# A nanobody against a Campylobacter MmcQ/YjbR protein

The surface covered by this nanobody was largely helical, with a patch of leucines bordered by polar and charged side chains. It belonged to a putative DNA-binding protein of the MmcQ/YjbR family from Campylobacter, or possibly one domain of it. The structures and effects described here were all computed, and binding was never measured.

Target sequence: MILEDILAHILTKYKVAPENIFVKHPGVSVFRHKISKKWFALLLSVKVEKIKYDDVDFDGTITLLNLKLPPGLIVLLTDNKTFLPAYHMNKRHWISINLDSPQINKGLVYDLIKQSFDLSLKEQEI

Starting nanobody: DVQLVESGGGLVQPGGSLRLSCAASESVRIVYSNAWYRQGPGEQRELVAVIFGSGHTFYADSVKGRFTISRDNAKNMVYLLMSNLRPEDTAVYYCNRLDSTPWGQGTQVTVSS

This is the structural model for those sequences.
């Protein structure tokens, strides 16, 4: 449900569809700027045993949305439940959002996607 | 370019309160994400509080429970209510948007006996 809403939001707002560019990791979806091809979001599933996660009663798989954010904002957001240290990305510049978190809020996620999209775009300018 | 003007700083005793204000030089047609930063003597500027367009707020651990960021969209104003102030809160405070908006001059907050 929330995943479908997020995909529709990115497509409608930014005109970006998910791309599955990793042959060896077909479940990983990448969202890139159309011209520069810089990544601003990744969608993947991960087993909780492979990440720092503060729900000790859960040992299954969660769906992560990785976004690029300023380091100060990453520190402010990280709670090891909904906002996790980035999986497989530079932890100083990326954060993982647990889309299966009961505290997840679509409005906040949309704000963070905008921040990531704009940050990645600014890196191309000048 | 929009200009952001901070005000409301001053000298206050420990345990006191202040409300900082941030005014934009032009009418705001969209809801921005806004933030407060501070820079103490010899320190780097640090993010203290953020309010997203959605209304969600986040705070640095050093100020949680003492500081409150808020926004009045009708007046085009962003506020930082600071309570139970400590000497370590002494800094120049800056508001900004979470984008490339130029920094203002800031407003000095001094917490001293």
């Amino acid at each position: 449900m929330i995943l479908e809403d997020i995909l529709a939001h990115i497509l409608t707002k930014y005109k970006v569809a998910p791309e599955n560019i990793f042959v060896k990791h077909p479940g990983v979806s990448v969202f890139r700027h159309k011209i520069s091809k810089k990544w601003f979001a990744l969608l993947l599933s991960v087993k909780v045993e492979k990440i720092k996660y503060d729900d000790v009663d859960f040992d299954g798989t969660i769906t992560l949305l990785n976004l690029k954010l300023p380091p100060g904002l990453i520190v402010l957001l990280t709670d090891n439940k909904t906002f996790l240290p980035a999986y497989h990305m530079n932890k100083r510049h990326w954060i993982s959002i647990n889309l299966d978190s009961p505290q997840i809020n679509k409005g906040l996620v949309y704000d963070l996607i905008k921040q990531s999209f704009d940050l990645s775009l600014k890196e191309q300018e000048i | 370019d929009v200009q952001l003007v901070e005000s409301g700083g001053g000298l206050v005793q420990p345990g006191g309160s202040l409300r900082l204000s941030c005014a934009a030089s032009e009418s705001v047609r969209i809801v921005y994400s806004n933030a407060w930063y501070r820079q103490g003597p010899g320190e780097q500027r640090e993010l203290v509080a953020v309010i997203f367009g959605s209304g969600h707020t986040f705070y640095a651990d050093s100020v949680k429970g003492r500081f409150t960021i808020s926004r009045d969209n009708a007046k085009n104003m962003v506020y930082l209510l600071m309570s139970n102030l400590r000497p370590e809160d002494t800094a120049v405070y800056y508001c900004n948007r979470l984008d490339s908006t130029p920094w203002g001059q800031g407003t000095q907050v001094t917490v001293s006996s």

Numbering runs sequentially along each chain, without an antibody numbering scheme.

The nanobody's CDR2 loop supplied most of the starting contacts. Its Phe52 lay against target Leu73, Leu108, Asp111 and Leu112, and its Phe58 against target Leu76, Leu77, Phe83 and Leu108. Between them, Ser54 rested on target Gly107 and hydrogen-bonded to target Asp111, partly through the backbone, while His56 met target Asn105 and Leu108. Elsewhere, framework Leu47 covered target Leu73 and Leu76, and CDR3 Leu98 touched target Gln115.

Each variant was built on, and compared with, the best design so far, called the working design. All substitutions were in the nanobody.

## CDR2 and the leucine patch

The first variant combined V50W and F58R, and predicted affinity decreased sharply. Val50 had only grazed target Leu73 and Leu76, whereas Phe58 had lain across the hydrophobic patch. The variant could not be placed reliably on the target. A charge among leucines is usually costly, and tryptophan may have been too large, but the effects could not be separated.

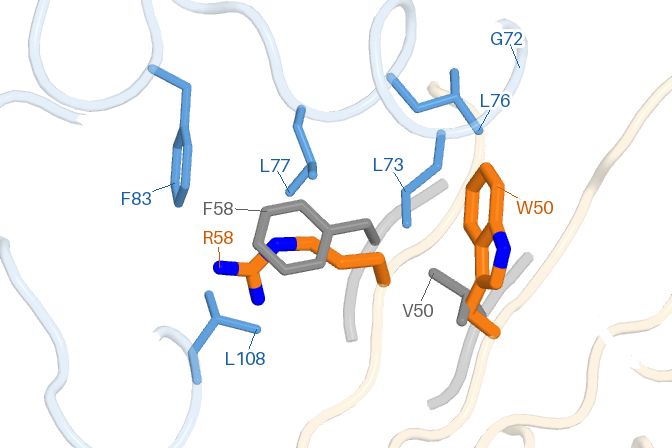
F58R and V50W near target Leu73, Leu76, Leu77, Phe83 and Leu108, with old side chains gray, new ones orange and target residues blue. Throughout, dashed lines are the polar contacts of just the one model drawn; the text follows the consensus of the predictions, so the two can differ.

Y59F was predicted to be neutral, and the starting design stayed in place. Tyrosine and phenylalanine both brushed target Leu76 at this CDR2 position, suggesting that the hydroxyl contributed little.

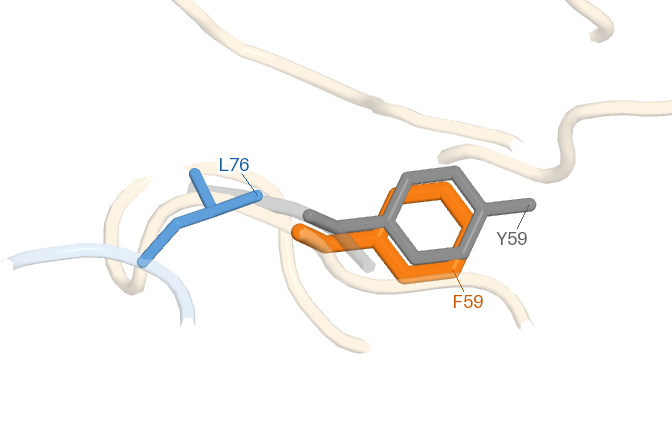
Y59F beside target Leu76.

With Y59R and S100M, predicted binding was reduced. Like the residues they replaced, Arg59 hardly reached target Leu76 and CDR3 Met100 hardly reached target Lys122. Nearby, nanobody Phe58 lost contact with target Phe83. The longer side chains gained nothing, though the contacts offered no firm explanation for the loss.

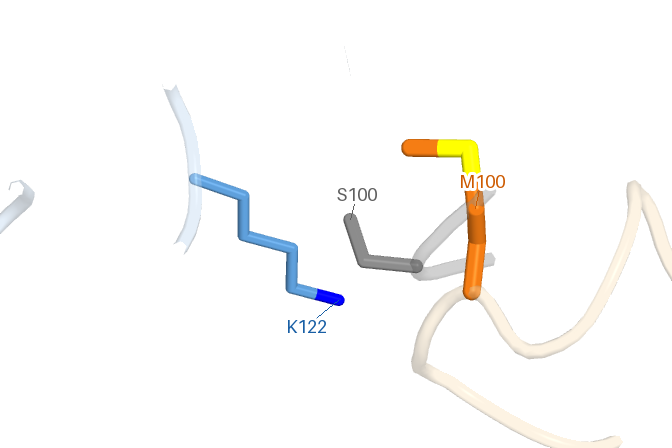
S100M beside target Lys122.

G53N together with S54Y brought a large predicted loss. Gly53 had sat just within reach of target Asp111, and Ser54 had hydrogen-bonded to it. No dependable binding pose emerged. Tyrosine may not have fitted where serine lay close against the helix, and replacing glycine could also have altered the loop.

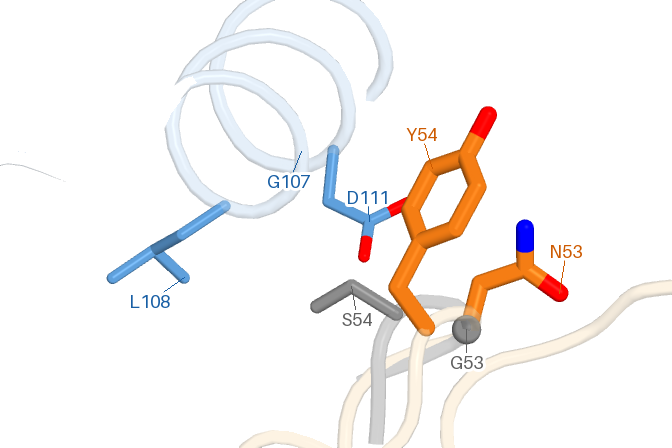
S54Y and G53N near target Gly107, Leu108 and Asp111.

S54D and Y59I were predicted to be strongly deleterious as a pair. Ser54 had donated hydrogen bonding to target Asp111, so an aspartate there would probably face a like charge, while Tyr59 had been peripheral. Repulsion remained an inference, because the variant's placement was uncertain. The starting sequence was still the working design.

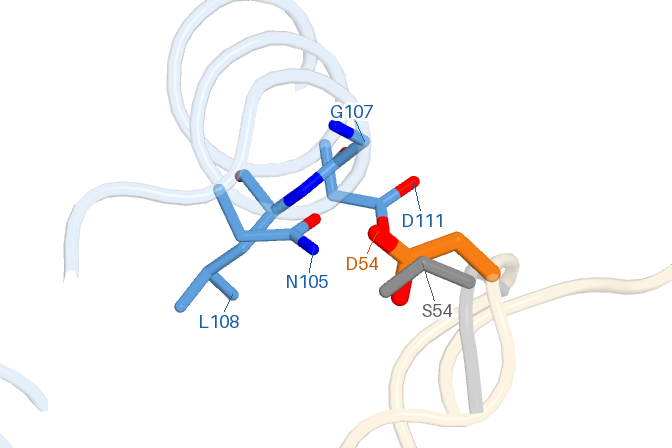
S54D, with the variant laid onto the earlier design's pose, near target Asn105, Gly107, Leu108 and Asp111.

## The helix bearing Asp111 and Gln115

When N34R and G53P were introduced, predicted affinity increased, and both were carried forward. Neither asparagine nor arginine at CDR1 position 34 held a steady target contact. Pro53, however, settled against target Asp111, which glycine had only skimmed, and nanobody Val31 gained contact with target Lys114. Proline restricts the backbone and may have steadied CDR2, although an indirect contribution from Arg34 was also possible.

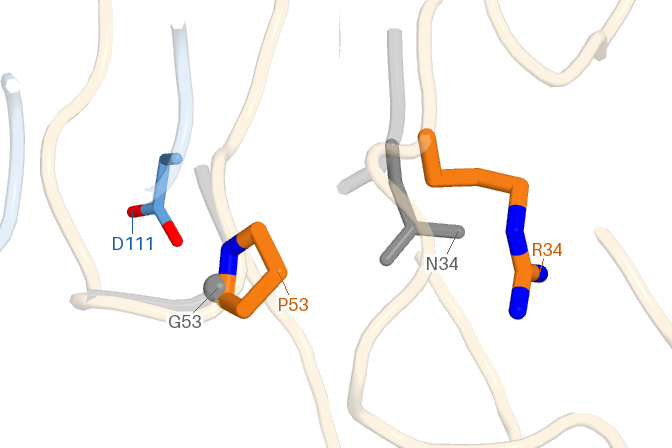
G53P and N34R, with target Asp111.

The next variant carried Y32F and F52I, and predicted binding was greatly reduced. CDR1 Tyr32 had made only a glancing contact with target Lys114, while Phe52 had spanned target Leu73, Leu108, Asp111 and Leu112. The complex had no convincing pose. Isoleucine is hydrophobic too, but its shorter, branched shape probably could not replace the flat ring.

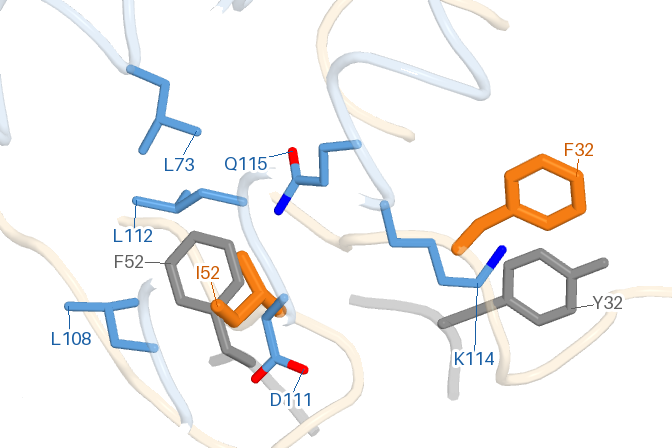
F52I and Y32F near target Leu73, Leu108, Asp111, Leu112, Lys114 and Gln115.

Pairing H56V with L98Y lowered predicted affinity substantially. Val56 retained target Leu108 but lost the contact with Asn105 that histidine had made. Tyr98 kept leucine's contact with target Gln115 and added Pro70 and Leu73. Touching more of the target was evidently not enough: the shortened side chain at 56, the bulk at 98, or both may have worsened the fit.

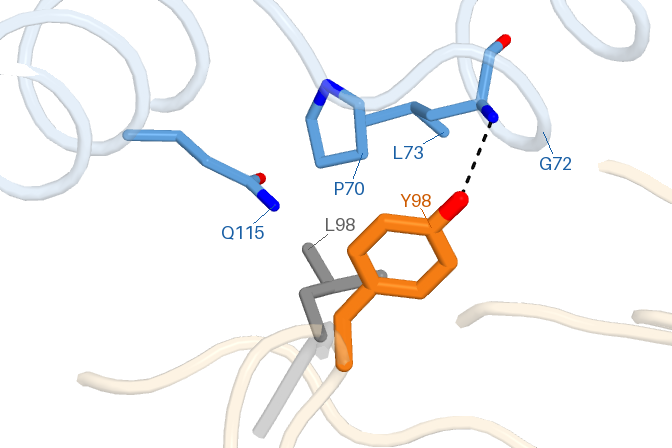
L98Y among target Pro70, Gly72, Leu73 and Gln115.

S33D alone was predicted to be beneficial and joined the working design. Ser33, in CDR1, had scarcely reached target Gln115, whereas Asp33 hydrogen-bonded to it. A carboxylate is a good acceptor for a glutamine amide, which plausibly explained the gain. Nanobody Asp99 also formed a backbone hydrogen bond with target Lys122, while Val31 left target Lys114.

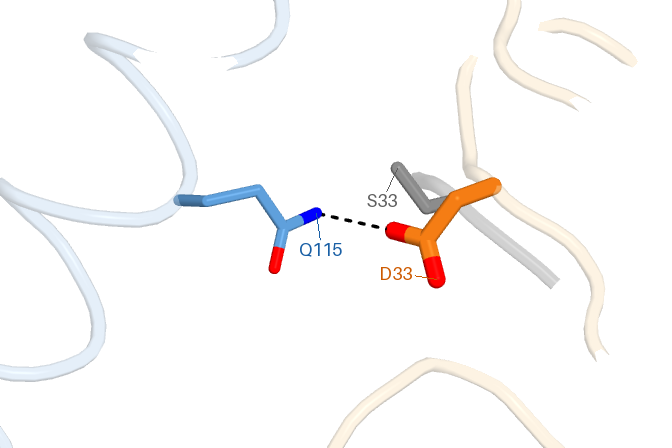
S33D beside target Gln115.

## The flanks of the hydrophobic patch

H56Y and F58L together gave a predicted gain, and both were adopted. Tyr56 lay against target Asn105 and Leu108, as histidine had, and its larger ring may have covered that partly polar edge better. Leu58 kept target Leu76 and Leu77 but gave up Leu108, and nanobody Pro53 eased away from target Asp111. The contacts alone did not account for the improvement.

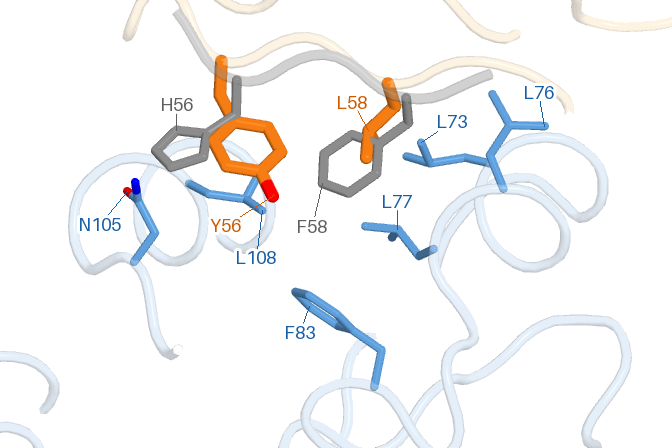
F58L and H56Y near target Leu73, Leu76, Leu77, Phe83, Asn105 and Leu108.

Y32F with the reversion L58F left predicted binding essentially unchanged, so the working design kept Tyr32 and Leu58. Neither ring at 32 engaged the target steadily. Phe58 added target Phe83 and Leu108 to leucine's contacts, and Pro53 returned to target Asp111, without evident benefit. Position 58 thus seemed to accept either hydrophobic residue, which pointed indirectly to Tyr56 as the source of the preceding gain.

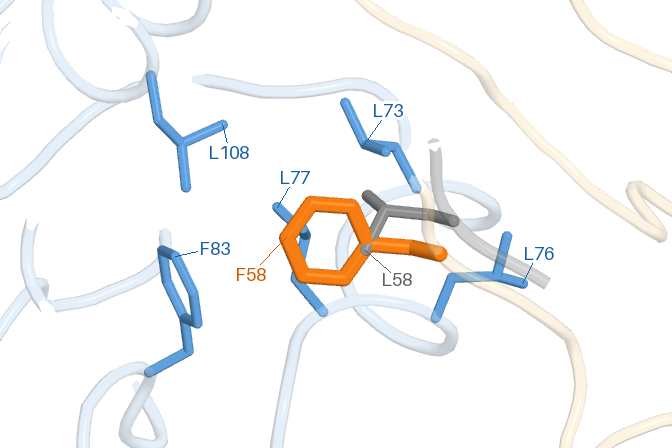
L58F near target Leu73, Leu76, Leu77, Phe83 and Leu108.

For S54V plus L98Y, the result was a steep decrease in predicted affinity. Ser54 had been bonded to target Asp111 and Leu98 had rested on target Gln115, but the variant's position could not be established. Valine is branched and lacks serine's hydroxyl, so it probably suited that close polar site poorly. Tyr98 had already appeared in a predicted loss and may have shared responsibility.

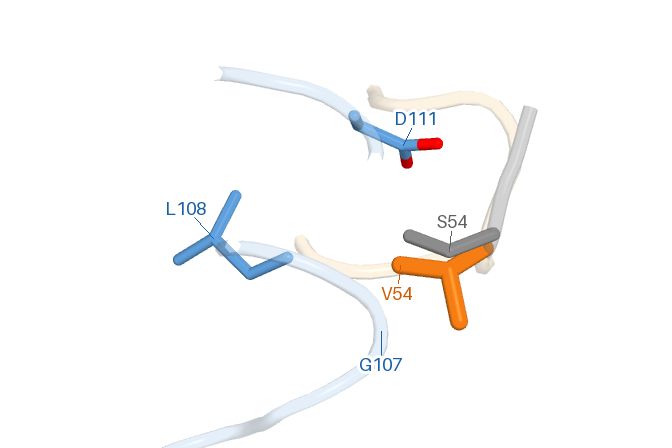
S54V near target Gly107, Leu108 and Asp111.

L98I made no appreciable difference to predicted binding and was not retained. Isoleucine exchanged leucine's contact with target Gln115 for contacts with Pro70 and Leu73. This CDR3 site apparently allowed an aliphatic side chain of that size to lean either way.

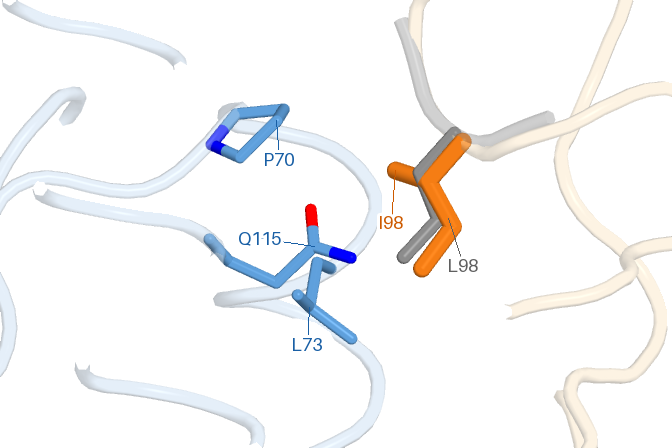
L98I among target Pro70, Leu73 and Gln115.

## Around Asp111 and its neighbors

Combining P53R and S54H was predicted to be highly deleterious. Where Pro53 had lightly touched target Asp111, arginine formed a salt bridge with it and lay against Lys114. His54 contacted target Gly107 and Leu108 and still hydrogen-bonded to Asp111, but serine's backbone bond was gone. The attractive charge pair may have been outweighed by a loop that could no longer sit as closely.

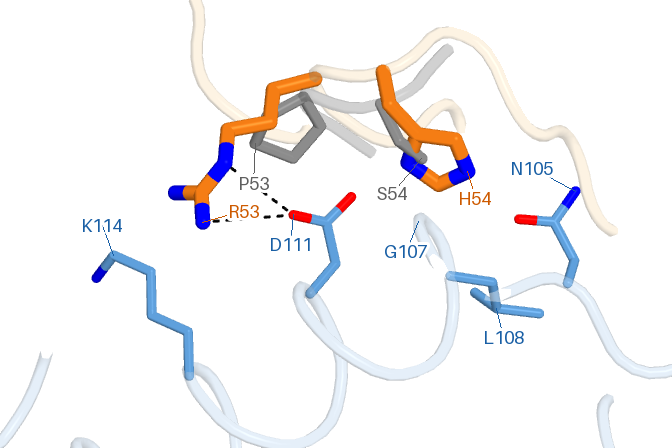
S54H and P53R near target Asn105, Gly107, Leu108, Asp111 and Lys114.

F52G and S54Y produced a severe predicted loss. The first removed the ring that had covered target Leu73, Leu108 and Leu112, and the second put a bulky ring where serine had bonded to target Asp111. No trustworthy pose was obtained, so there was no sign that one ring could stand in for the other.

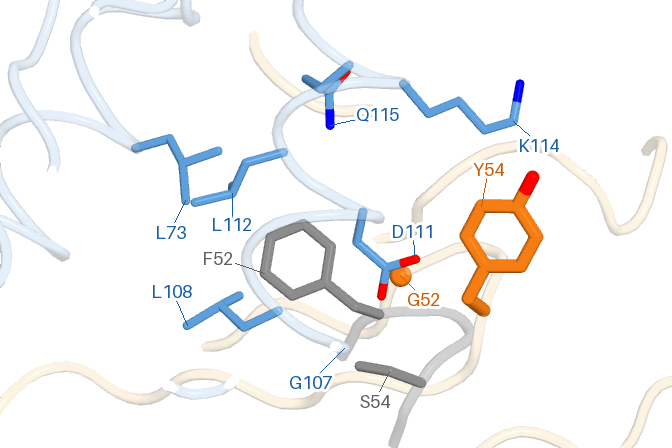
S54Y and F52G near target Leu73, Gly107, Leu108, Asp111, Leu112, Lys114 and Gln115.

After V50I and F52Y, predicted affinity fell markedly. Ile50 lost valine's faint contact with target Leu73. Tyr52 kept target Leu108, Asp111 and Leu112 and hydrogen-bonded to Gln115, but it too lost Leu73, which nanobody Leu98 now touched. The hydroxyl may have drawn the ring away from its best hydrophobic fit, though Ile50 could also have been at fault.

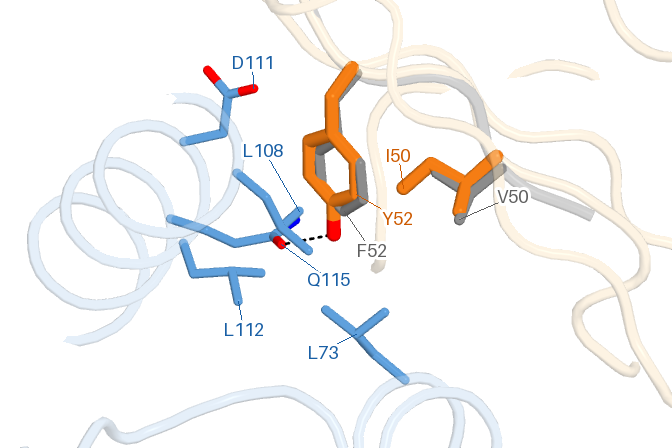
F52Y and V50I near target Leu73, Leu108, Asp111, Leu112 and Gln115.

With D33T, predicted binding was reduced. Threonine barely reached target Gln115, much like the original serine, and aspartate's hydrogen bond disappeared. Nanobody Tyr56 and Asp99 lost target Asn105 and Pro70, respectively, while Leu47 and Pro53 gained target Gly72 and Asp111. Both single substitutions at 33 therefore suggested that a carboxylate served better than a short hydroxyl side chain.

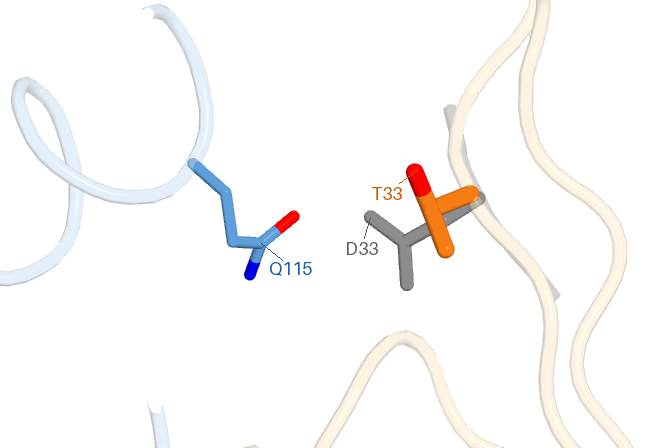
D33T beside target Gln115.

P53A accompanied by T57I decreased predicted affinity, and the working design stood. Ala53 lost proline's slight contact with target Asp111, and neither residue at CDR2 position 57 engaged the target. Nanobody Leu47 gained target Gly72, but Ser54 lost both its contact with target Gly107 and its backbone bond to Asp111. This fitted the idea that proline held the neighboring serine in place, although Ile57 was not tested separately.

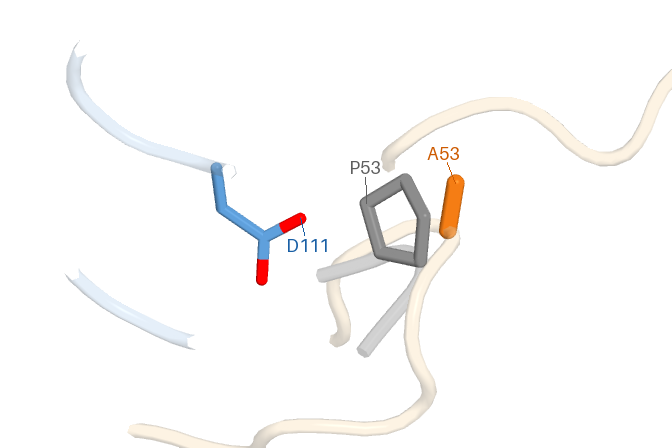
P53A beside target Asp111.

## The interface as a whole

The best design carried S33D, N34R, G53P, H56Y and F58L. Its predicted binding was greatly improved over the start, and its interface was modelled with confidence.

Final nanobody: DVQLVESGGGLVQPGGSLRLSCAASESVRIVYDRAWYRQGPGEQRELVAVIFPSGYTLYADSVKGRFTISRDNAKNMVYLLMSNLRPEDTAVYYCNRLDSTPWGQGTQVTVSS

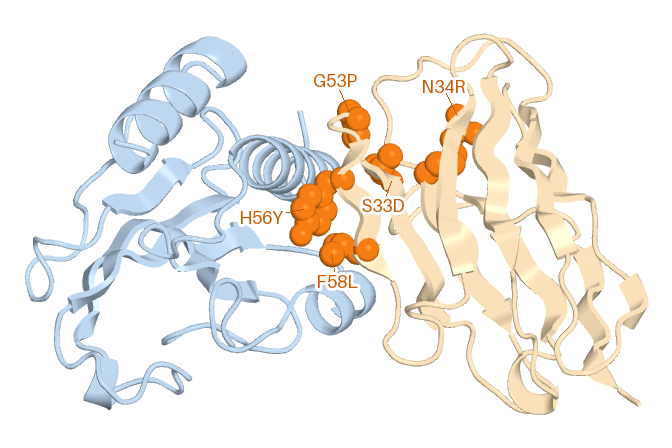
The final complex, with the target pale blue, the nanobody pale orange and side chains that differ from the start as orange spheres.

The predictions favored a hydrophobic center on the target's leucines. Nanobody Phe52 covered target Leu73, Leu108 and Leu112, supported by Leu47 on target Leu73 and Leu76 and by leucine or phenylalanine at 58 on target Leu76 and Leu77. Leucine or isoleucine served at nanobody position 98.

Around that center, they favored well-placed polar groups: a small Ser54 bonded to target Asp111, with Pro53 beside it; Asp33 bonded to target Gln115; and Tyr56 across target Asn105 and Leu108. Nanobody Arg97 remained close to the like-charged target Lys114, a possible weakness that no variant tested.

The predictions argued against replacing nanobody Phe52 or Ser54, placing arginine at 58, enlarging Val50, or using valine at 56 or tyrosine at 98. Each came with large predicted losses, but always alongside another substitution, so individual blame was uncertain. Extra contacts, even a salt bridge, did not ensure a predicted gain, and the favored designs preserved the close fit of CDR2 against the leucines and Asp111 of the target.